# Side-chain changes in a minibinder for a Streptomyces SH3 domain-containing protein

Target sequence: MRKKVMGALSVVALAGLAFSSTPAVAAATAPSGDVSVSATCARGEKVKARESVKIRKTKSISGTALGLFPKGKTACSLKNEKAKWYDSKCGQGSDQFDYINYRGTKGWVPTTCIVLD

Starting binder, 92 residues: LKEQFQNIKNRFEFYQEQNKKGGFNMKKEQKRVLLKMIRRLRRLAKEYGKEEAEAAIKKAEELVEQGSDDEVEFFYSSFEKLLKFLFKLLFN

A model of the two together, with the target as the first chain:
């Protein structure tokens, strides 16, 4: 075959090493809003809104709205459960809903309206 | 443990179904989402002290990370089998 054996020599001394172990400093990730979404979501999943969607009190596409989860923003999804099927929300149908915490507002959004971030 | 495992299973089913409907157009995005689910499952196994399960999940994670985007269907099939095995192990 061609001389592909040459490609095997990528001994890039990059290896990053243990040394990088000291950088905890650079991670002065004070619990600020920017980083805390990841920190506060340790037991959940970080999600991003595909479209602006209401955060609701119940697992439904209608009913009492508690707030708004704006397109492009992220939140922590604490759990996801099945409920009544909906034919189309954010372009697709499903029976799944996510219980999110967006800036202190907790409630349900259709899973079709979010994506794992 | 049981509720959290069910949550991961539900999310996997959601994306598996969305893939069939053409919800994701790019295999790269399907792979990215799968990795998120695998990593969540690994964290869950670690949290509950399931060392053998965590090691198996870590190997699956590494395989998917290093694989091509074109192998995404294979990775989804493999992860489905892993979930079934783990479910029997944990709750059987």
């Amino acid at each position: 075959m061609r001389k592909k054996v040459m490609g095997a020599l990528s001994v890039v001394a990059l290896a990053g090493l243990a040394f990088s172990s000291t950088p905890a400093v650079a991670a002065a990730t004070a619990p600020s809003g920017d980083v805390s979404v990841s920190a506060t979501c340790a037991r959940g999943e970080k999600v991003k809104a595909r479209e602006s969607v209401k955060i609701r009190k119940t697992k439904s596409i209608s009913g009492t709205a508690l707030g708004l989860f704006p397109k492009g923003k992220t939140a922590c999804s604490l759990k996801n459960e099945k409920a009544k099927w909906y034919d189309s929300k954010c372009g697709q149908g499903s029976d799944q809903f996510d219980y999110i915490n967006y800036r202190g507002t907790k409630g349900w959004v259709p899973t079709t309206c979010i994506v794992l971030d | 443990l049981k509720e959290q495992f069910q949550n991961i299973k539900n999310r996997f089913e959601f994306y598996q179904e969305q893939n069939k409907k053409g919800g994701f157009n790019m295999k790269k995005e399907q792979k990215r989402v799968l990795l998120k689910m695998i990593r969540r499952l690994r964290r869950l196994a670690k949290e509950y002290g399931k060392e053998e399960a965590e090691a198996a999940i870590k190997k699956a994670e590494e395989l998917v990370e290093q694989g091509s985007d074109d192998e995404v269907e294979f990775f989804y099939s493999s992860f489905e089998k892993l979930l079934k095995f783990l479910f029997k192990l944990l709750f059987n």

The site on the target, an SH3 domain-containing protein from Streptomyces, combined charged strand residues (Glu45, Asp98), a polar stretch from Gln92 to Gln96, helical Thr111 and Thr112, and hydrophobic Leu116. The binder met it mainly through helices 1 and 2. All structures and binding outcomes were computed, and none was measured. Each step altered the best binder so far, called the reference.

## The loop, helix 3 and the end of helix 1

Step 1 changed loop residue Met26 to Ser and helix 3 residue Ile57 to Val, neither of which had steady target contact. Once both were in the sequence, predicted affinity was higher, and this design became the reference. The new residues also stayed clear of the target, while the pose shifted and binder Phe14 left target Gln96. The contacts did not explain the gain.

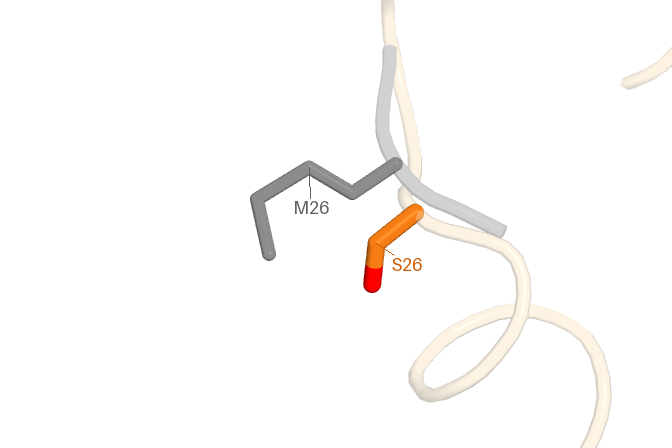
Met26 to Ser, with no target residue close enough to draw; close-ups show old side chains in gray, new ones in orange and target residues in blue. Dashes in these pictures mark polar contacts in a single prediction; some don't hold up in repeat predictions, and the text doesn't count them.

Step 2 changed Gln18 to Met and Lys21 to Arg in helix 1, where they had grazed target Gln92 and Gly93, respectively. Predicted binding rose against the reference, and both changes were carried forward. Met18 packed against target Gln92, and Arg21 hydrogen-bonded to that residue and the Gly93 backbone. A flexible nonpolar chain beside a long hydrogen-bond donor probably suited this loop, although their contributions were not separated.

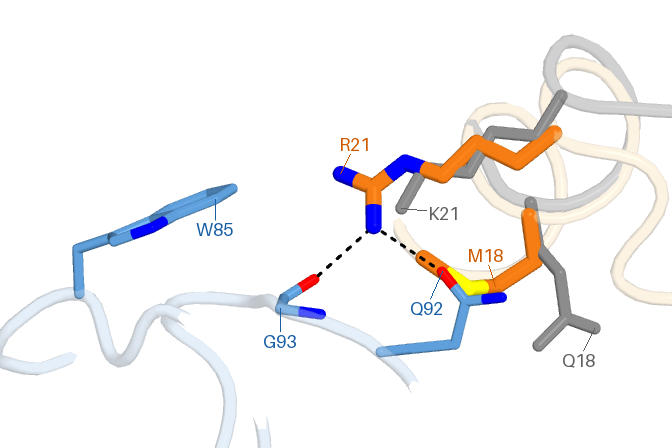
Gln18 to Met and Lys21 to Arg, with target Trp85, Gln92 and Gly93.

Step 3 changed Arg21 to His, replacing the donor to target Gln92 and Gly93. The binder's modelled hold loosened. His21 made no steady contact, and binder Met18 also left target Gln92. Histidine was probably too short to reach the loop.

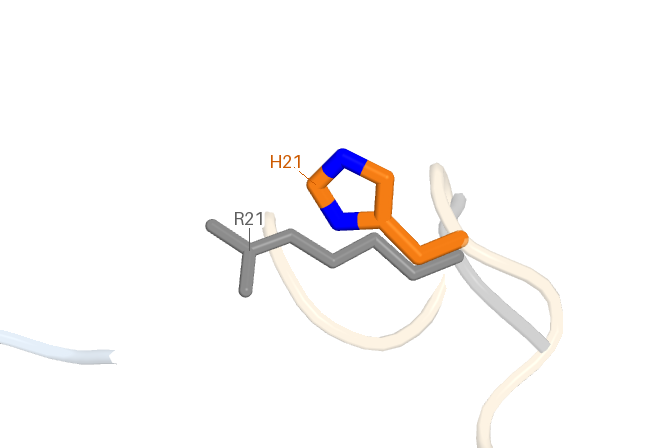
Arg21 to His, with no target residue close enough to draw.

## The helices and the Leu116 region

Step 4 changed Lys36 to Tyr and Glu47 to Pro in helix 2. Lys36 had lain against target Leu116 and Asp117, bonding to the latter's backbone, and Glu47 had formed a salt bridge with target Arg43. The variant was expected to grip more loosely than the reference. Tyr36 traded target Asp117 for Glu45 and the Lys46 backbone, while Pro47 had no steady partner. The lost contacts or proline's disruption of the helix could have been responsible.

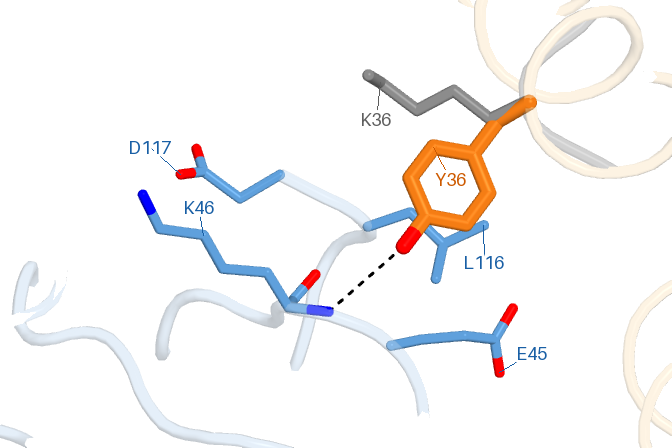
Lys36 to Tyr, with target Glu45, Lys46, Leu116 and Asp117.

Step 5 changed Glu65 to Asp in helix 3 and Leu82 to Pro in helix 4, both without steady target contact. The pair was computed to be far worse than the reference. Neither new residue reached the target, yet binder Met18 and Arg21 lost contacts with target Gln92. Proline lacks the backbone hydrogen that a helix needs, so a disturbed fold was a plausible cause.

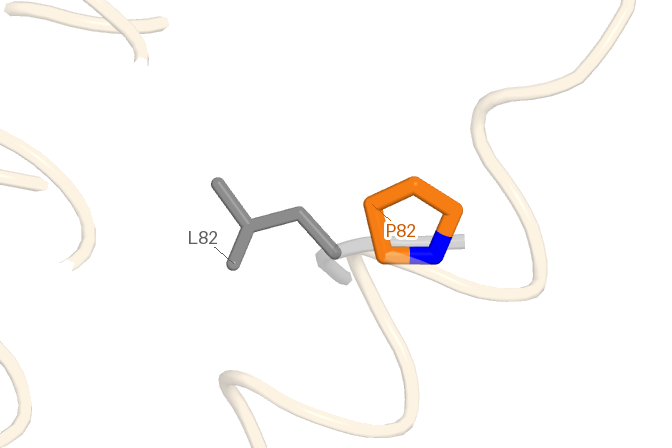
Leu82 to Pro, with no target residue close enough to draw.

Step 6 changed Tyr15 to Lys in helix 1 and Val33 to Asn in helix 2. Both had packed against target Leu116, and Tyr15 had hydrogen-bonded to its backbone. With these in the sequence, predicted affinity was lower. Lys15 kept the packing without the bond, and Asn33 only brushed the leucine. Polar replacements probably covered this hydrophobic residue less well.

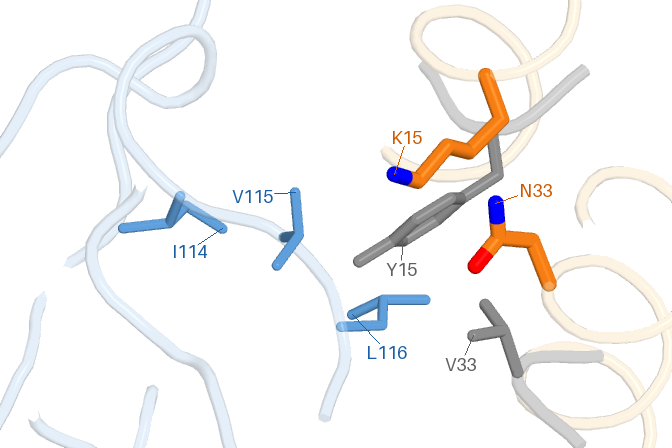
Tyr15 to Lys and Val33 to Asn, with target Ile114, Val115 and Leu116.

Step 7 changed Asn7 to Ser in helix 1 and Leu63 to Pro in helix 3. Asn7 had rested on target Lys79 and hydrogen-bonded to Asn80, whereas Leu63 had no steady partner. Predicted binding fell far below the reference. Ser7 kept similar contacts, but binder Met18 and Arg21 lost theirs with target Gln92. The resemblance to step 5 suggested that a helical proline had again acted through the fold.

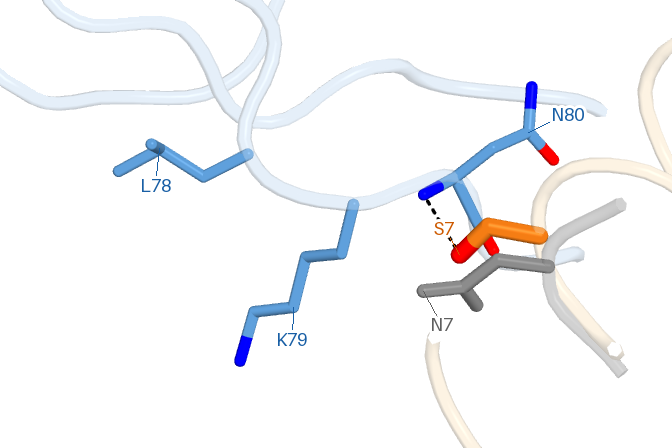
Asn7 to Ser, with target Leu78, Lys79 and Asn80.

## The loop and the charged contacts

Step 8 changed loop residue Asn25 to Leu, at a position without steady target contact. The modelled hold tightened, and this design became the reference. Leu25 only grazed target Val115, while the shifted pose brought binder Arg11 against target Glu45. The small nonpolar contact or the repositioning may have helped.

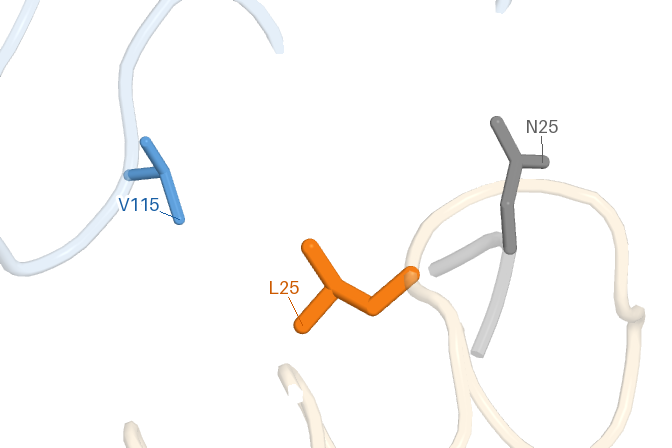
Asn25 to Leu, with target Val115.

Step 9 changed Arg11 to Val in helix 1. The arginine had formed salt bridges with target Glu45 and Asp98, hydrogen-bonded to Ser77 and packed against Glu45, Asn80 and Leu116. Once the change was made, the binder was expected to grip more loosely than the reference. Of these contacts, Val11 retained only the packing on target Asn80. Losing both reach and charge probably mattered in this setting, where nothing compensated fully.

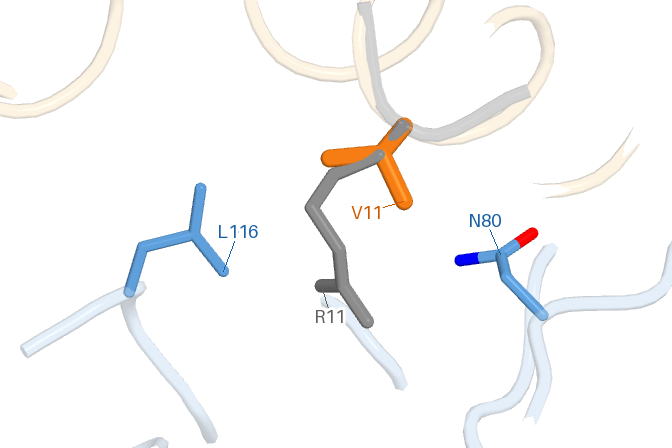
Arg11 to Val, with target Asn80 and Leu116.

Step 10 changed Tyr15 to Lys and Phe24 to His. Tyr15 had engaged target Leu116, and Phe24, in the loop, had packed against target Arg50, Gln92 and Thr112. The predicted result was far worse than the reference. No reliable pose emerged, so new contacts could not be assigned. Replacing both aromatic residues may have weakened separate anchors at once.

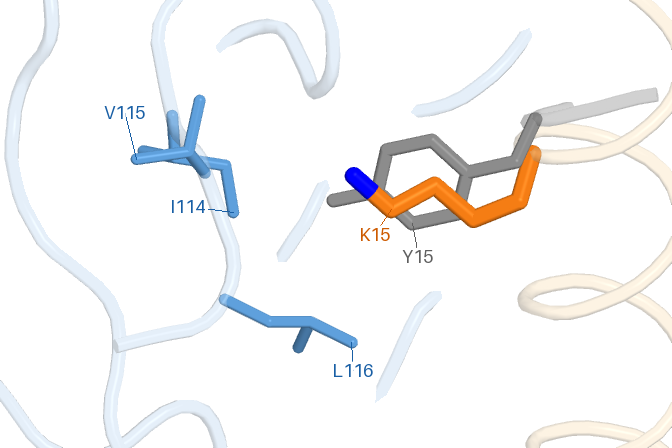
Tyr15 to Lys, with target Ile114, Val115 and Leu116.

Step 11 changed Phe24 to Arg and Arg40 to Tyr. Phe24 had filled the patch just described, and Arg40, in helix 2, had packed against target Glu45 and bonded to the target Arg43 backbone. With both in the sequence, predicted affinity was lower. Tyr40 preserved those contacts, but Arg24 packed only against target Gln92. This pointed toward position 24, where a positive charge was probably a poor neighbour for target Arg50.

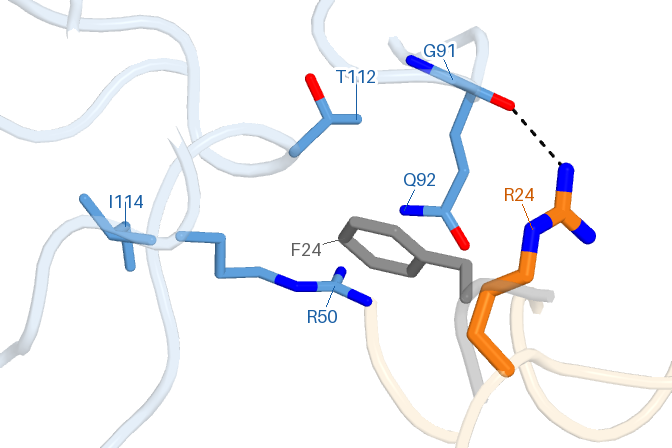
Phe24 to Arg, with target Arg50, Gln92 and Thr112.

Step 12 changed Phe24 to Asn and Arg40 to Asp, again replacing partners of target Arg50 and Glu45, respectively. Predicted binding dropped sharply against the reference. Asn24 merely brushed target Arg50 and Cys90, and Asp40 placed a negative charge near target Glu45. Lost ring packing was a likely cost, while the role of repulsion was not isolated.

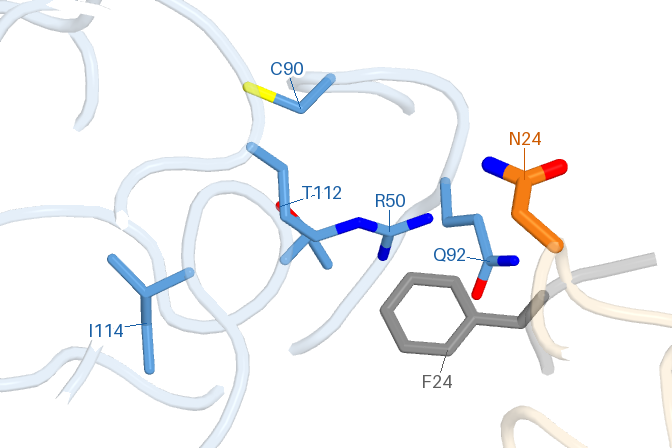
Phe24 to Asn, with target Arg50, Cys90, Gln92 and Thr112.

Step 13 changed Arg21 to Lys and Arg40 to Ala. The former had bonded to target Gln92 and Gly93, and the latter had contacted target Arg43 and Glu45. The modelled hold loosened. Lys21 kept only the bond to target Gly93, Ala40 scarcely reached target Glu45, and binder Arg11 lost its salt bridge to that glutamate. Any of these losses could have contributed.

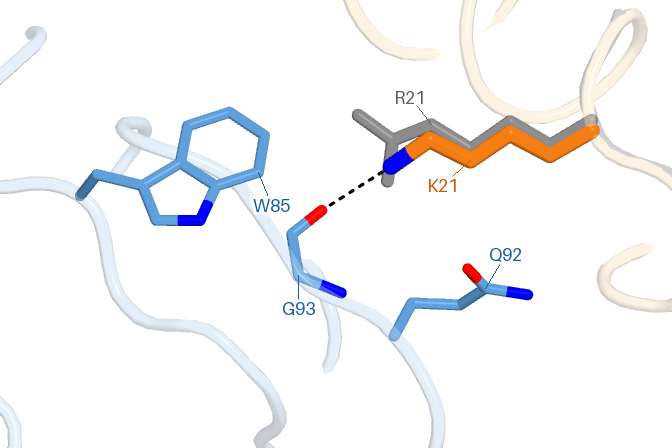
Arg21 to Lys, with target Trp85, Gln92 and Gly93.

Step 14 changed Arg11 to Thr and Arg40 to Glu, removing both arginines that had packed against target Glu45. The variant was expected to grip about as tightly as the reference, which was retained. Thr11 made only glancing contacts and Glu40 lay near the like-charged target Glu45, while binder Asn7 gained hydrogen bonds to the target Leu78 and Asn80 backbones. The contacts did not readily explain the tie, which suggested that neither arginine was indispensable.

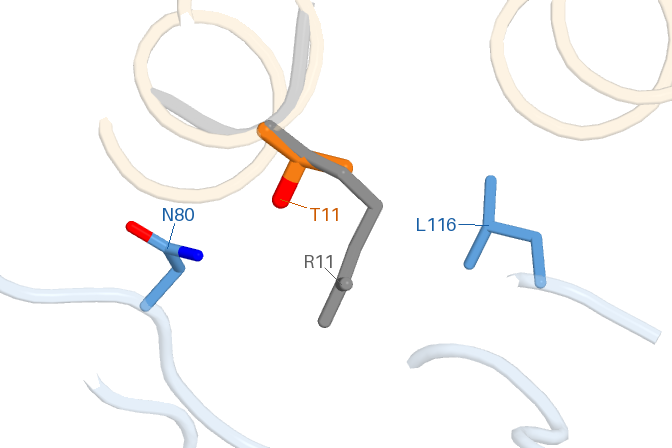
Arg11 to Thr, with target Asn80 and Leu116.

## Helix 3 and the contacts around Gln92

Step 15 changed Glu51 to Leu in helix 3, where the glutamate had no steady target contact. The variant was computed to be roughly equivalent to the reference and was not adopted. Leu51 also lacked a steady partner, consistent with a position outside the interface.

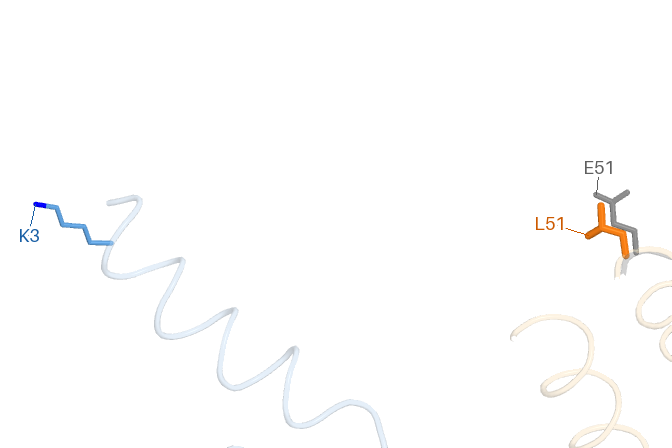
Glu51 to Leu, with target Lys3.

Step 16 changed Tyr15 to Glu and Arg21 to Lys, replacing hydrogen-bond donors to target Leu116 and to Gln92 and Gly93, respectively. Once both were in the sequence, predicted affinity was much lower. Glu15 made no steady contact, and Lys21 only skimmed the target loop. Glutamate offered neither a ring nor a donor, so both sites were probably weakened.

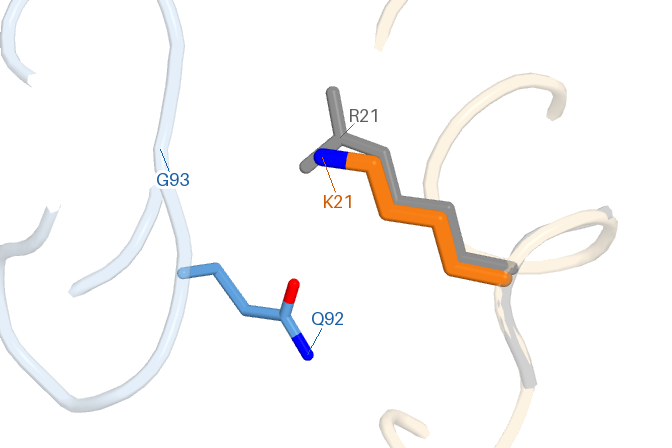
Arg21 to Lys, with target Gln92 and Gly93.

Step 17 changed Gln4 to Asn and Arg21 to Tyr in helix 1. Gln4 had no steady partner, while Arg21 had bonded to target Gln92 and Gly93. Predicted binding fell against the reference. Asn4 grazed target Arg43, and Tyr21 grazed target Gln92. As with histidine, a ring apparently could not reproduce arginine's hydrogen bonds.

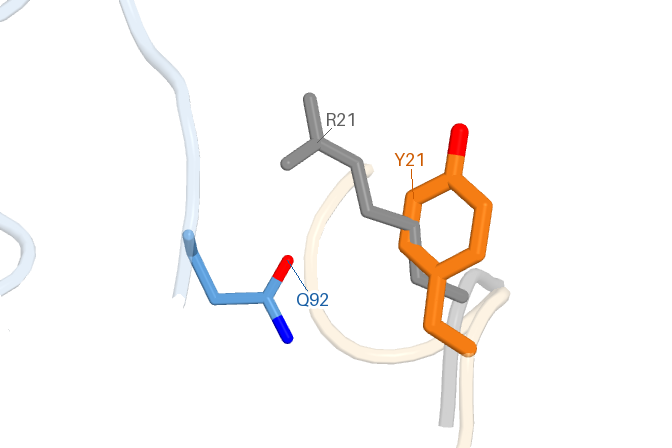
Arg21 to Tyr, with target Gln92.

Step 18 changed Phe24 to Ser and Arg32 to Gln. Phe24 had covered target Arg50, Gln92 and Thr112, and Arg32, in helix 2, had bonded to the target Leu116 backbone. The modelled hold loosened greatly. Ser24 scarcely met target Arg50, Gln32 had no steady contact, and binder Val33 left target Leu116. Both replacements were probably too short to maintain the original contacts.

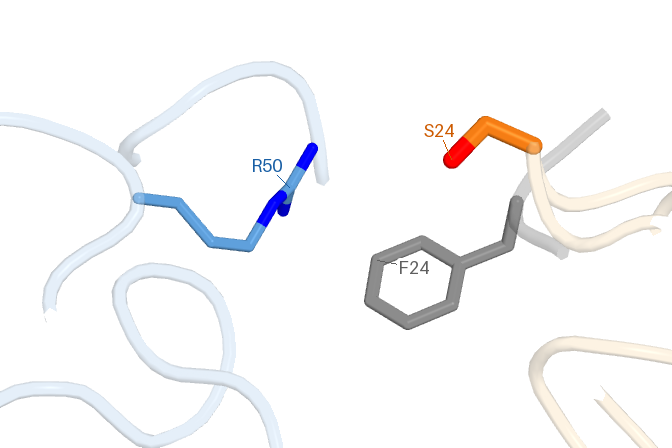
Phe24 to Ser, with target Arg50.

Step 19 changed Phe14 to Ala and Phe24 to Met. Phe14, in helix 1, had packed against target Ser94, Gln96, Thr111 and Thr112, the last shared with Phe24. The variant was expected to grip far more loosely than the reference. Ala14 made only slight contact, and Met24 kept target Arg50 and Gln92 but lost Thr112. Removing both rings probably left this surface poorly filled.

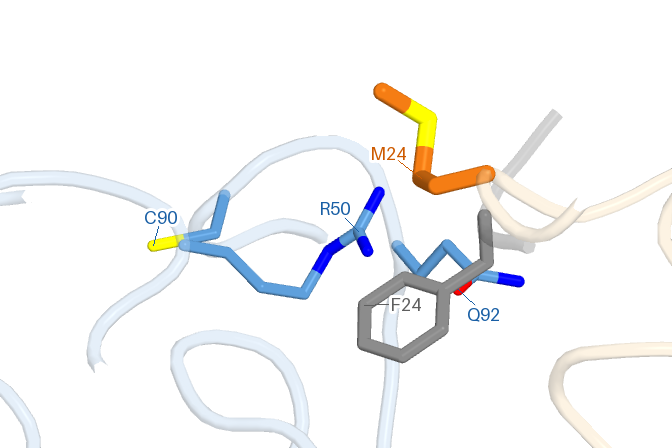
Phe24 to Met, with target Arg50, Cys90 and Gln92.

## The resulting interface

The best design came from step 8 and carried Gln18 to Met, Lys21 to Arg, Asn25 to Leu, Met26 to Ser and Ile57 to Val. It was predicted to bind far better than the start, with a confidently modelled interface.

Final sequence: LKEQFQNIKNRFEFYQEMNKRGGFLSKKEQKRVLLKMIRRLRRLAKEYGKEEAEAAVKKAEELVEQGSDDEVEFFYSSFEKLLKFLFKLLFN

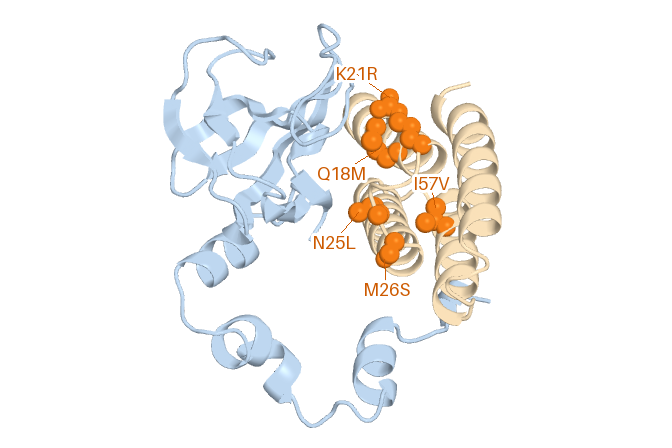
The final complex, with the target in pale blue, the binder in pale orange and side chains that differ from the start as orange spheres.

The predictions favored aromatic side chains at binder positions 14, 15 and 24: phenylalanines on either side of target Thr112, and a tyrosine that both packed against and bonded to target Leu116. These were replaced only alongside other changes, so their individual weights remained uncertain. At the target's Gln92 loop, the preference was for a long hydrogen-bond donor, Arg21, beside nonpolar Met18. Leucine was favored over asparagine at position 25, despite little direct contact.

Binder Arg32, Val33 and Lys36 completed the modelled cover of target Leu116. Arg11 suited the target's acidic Glu45 and Asp98 better than valine did, although it and Arg40 could be replaced together at little predicted cost. The predictions argued against rings at position 21, small or polar substitutes for the aromatic residues, and prolines in the helices, even away from the target.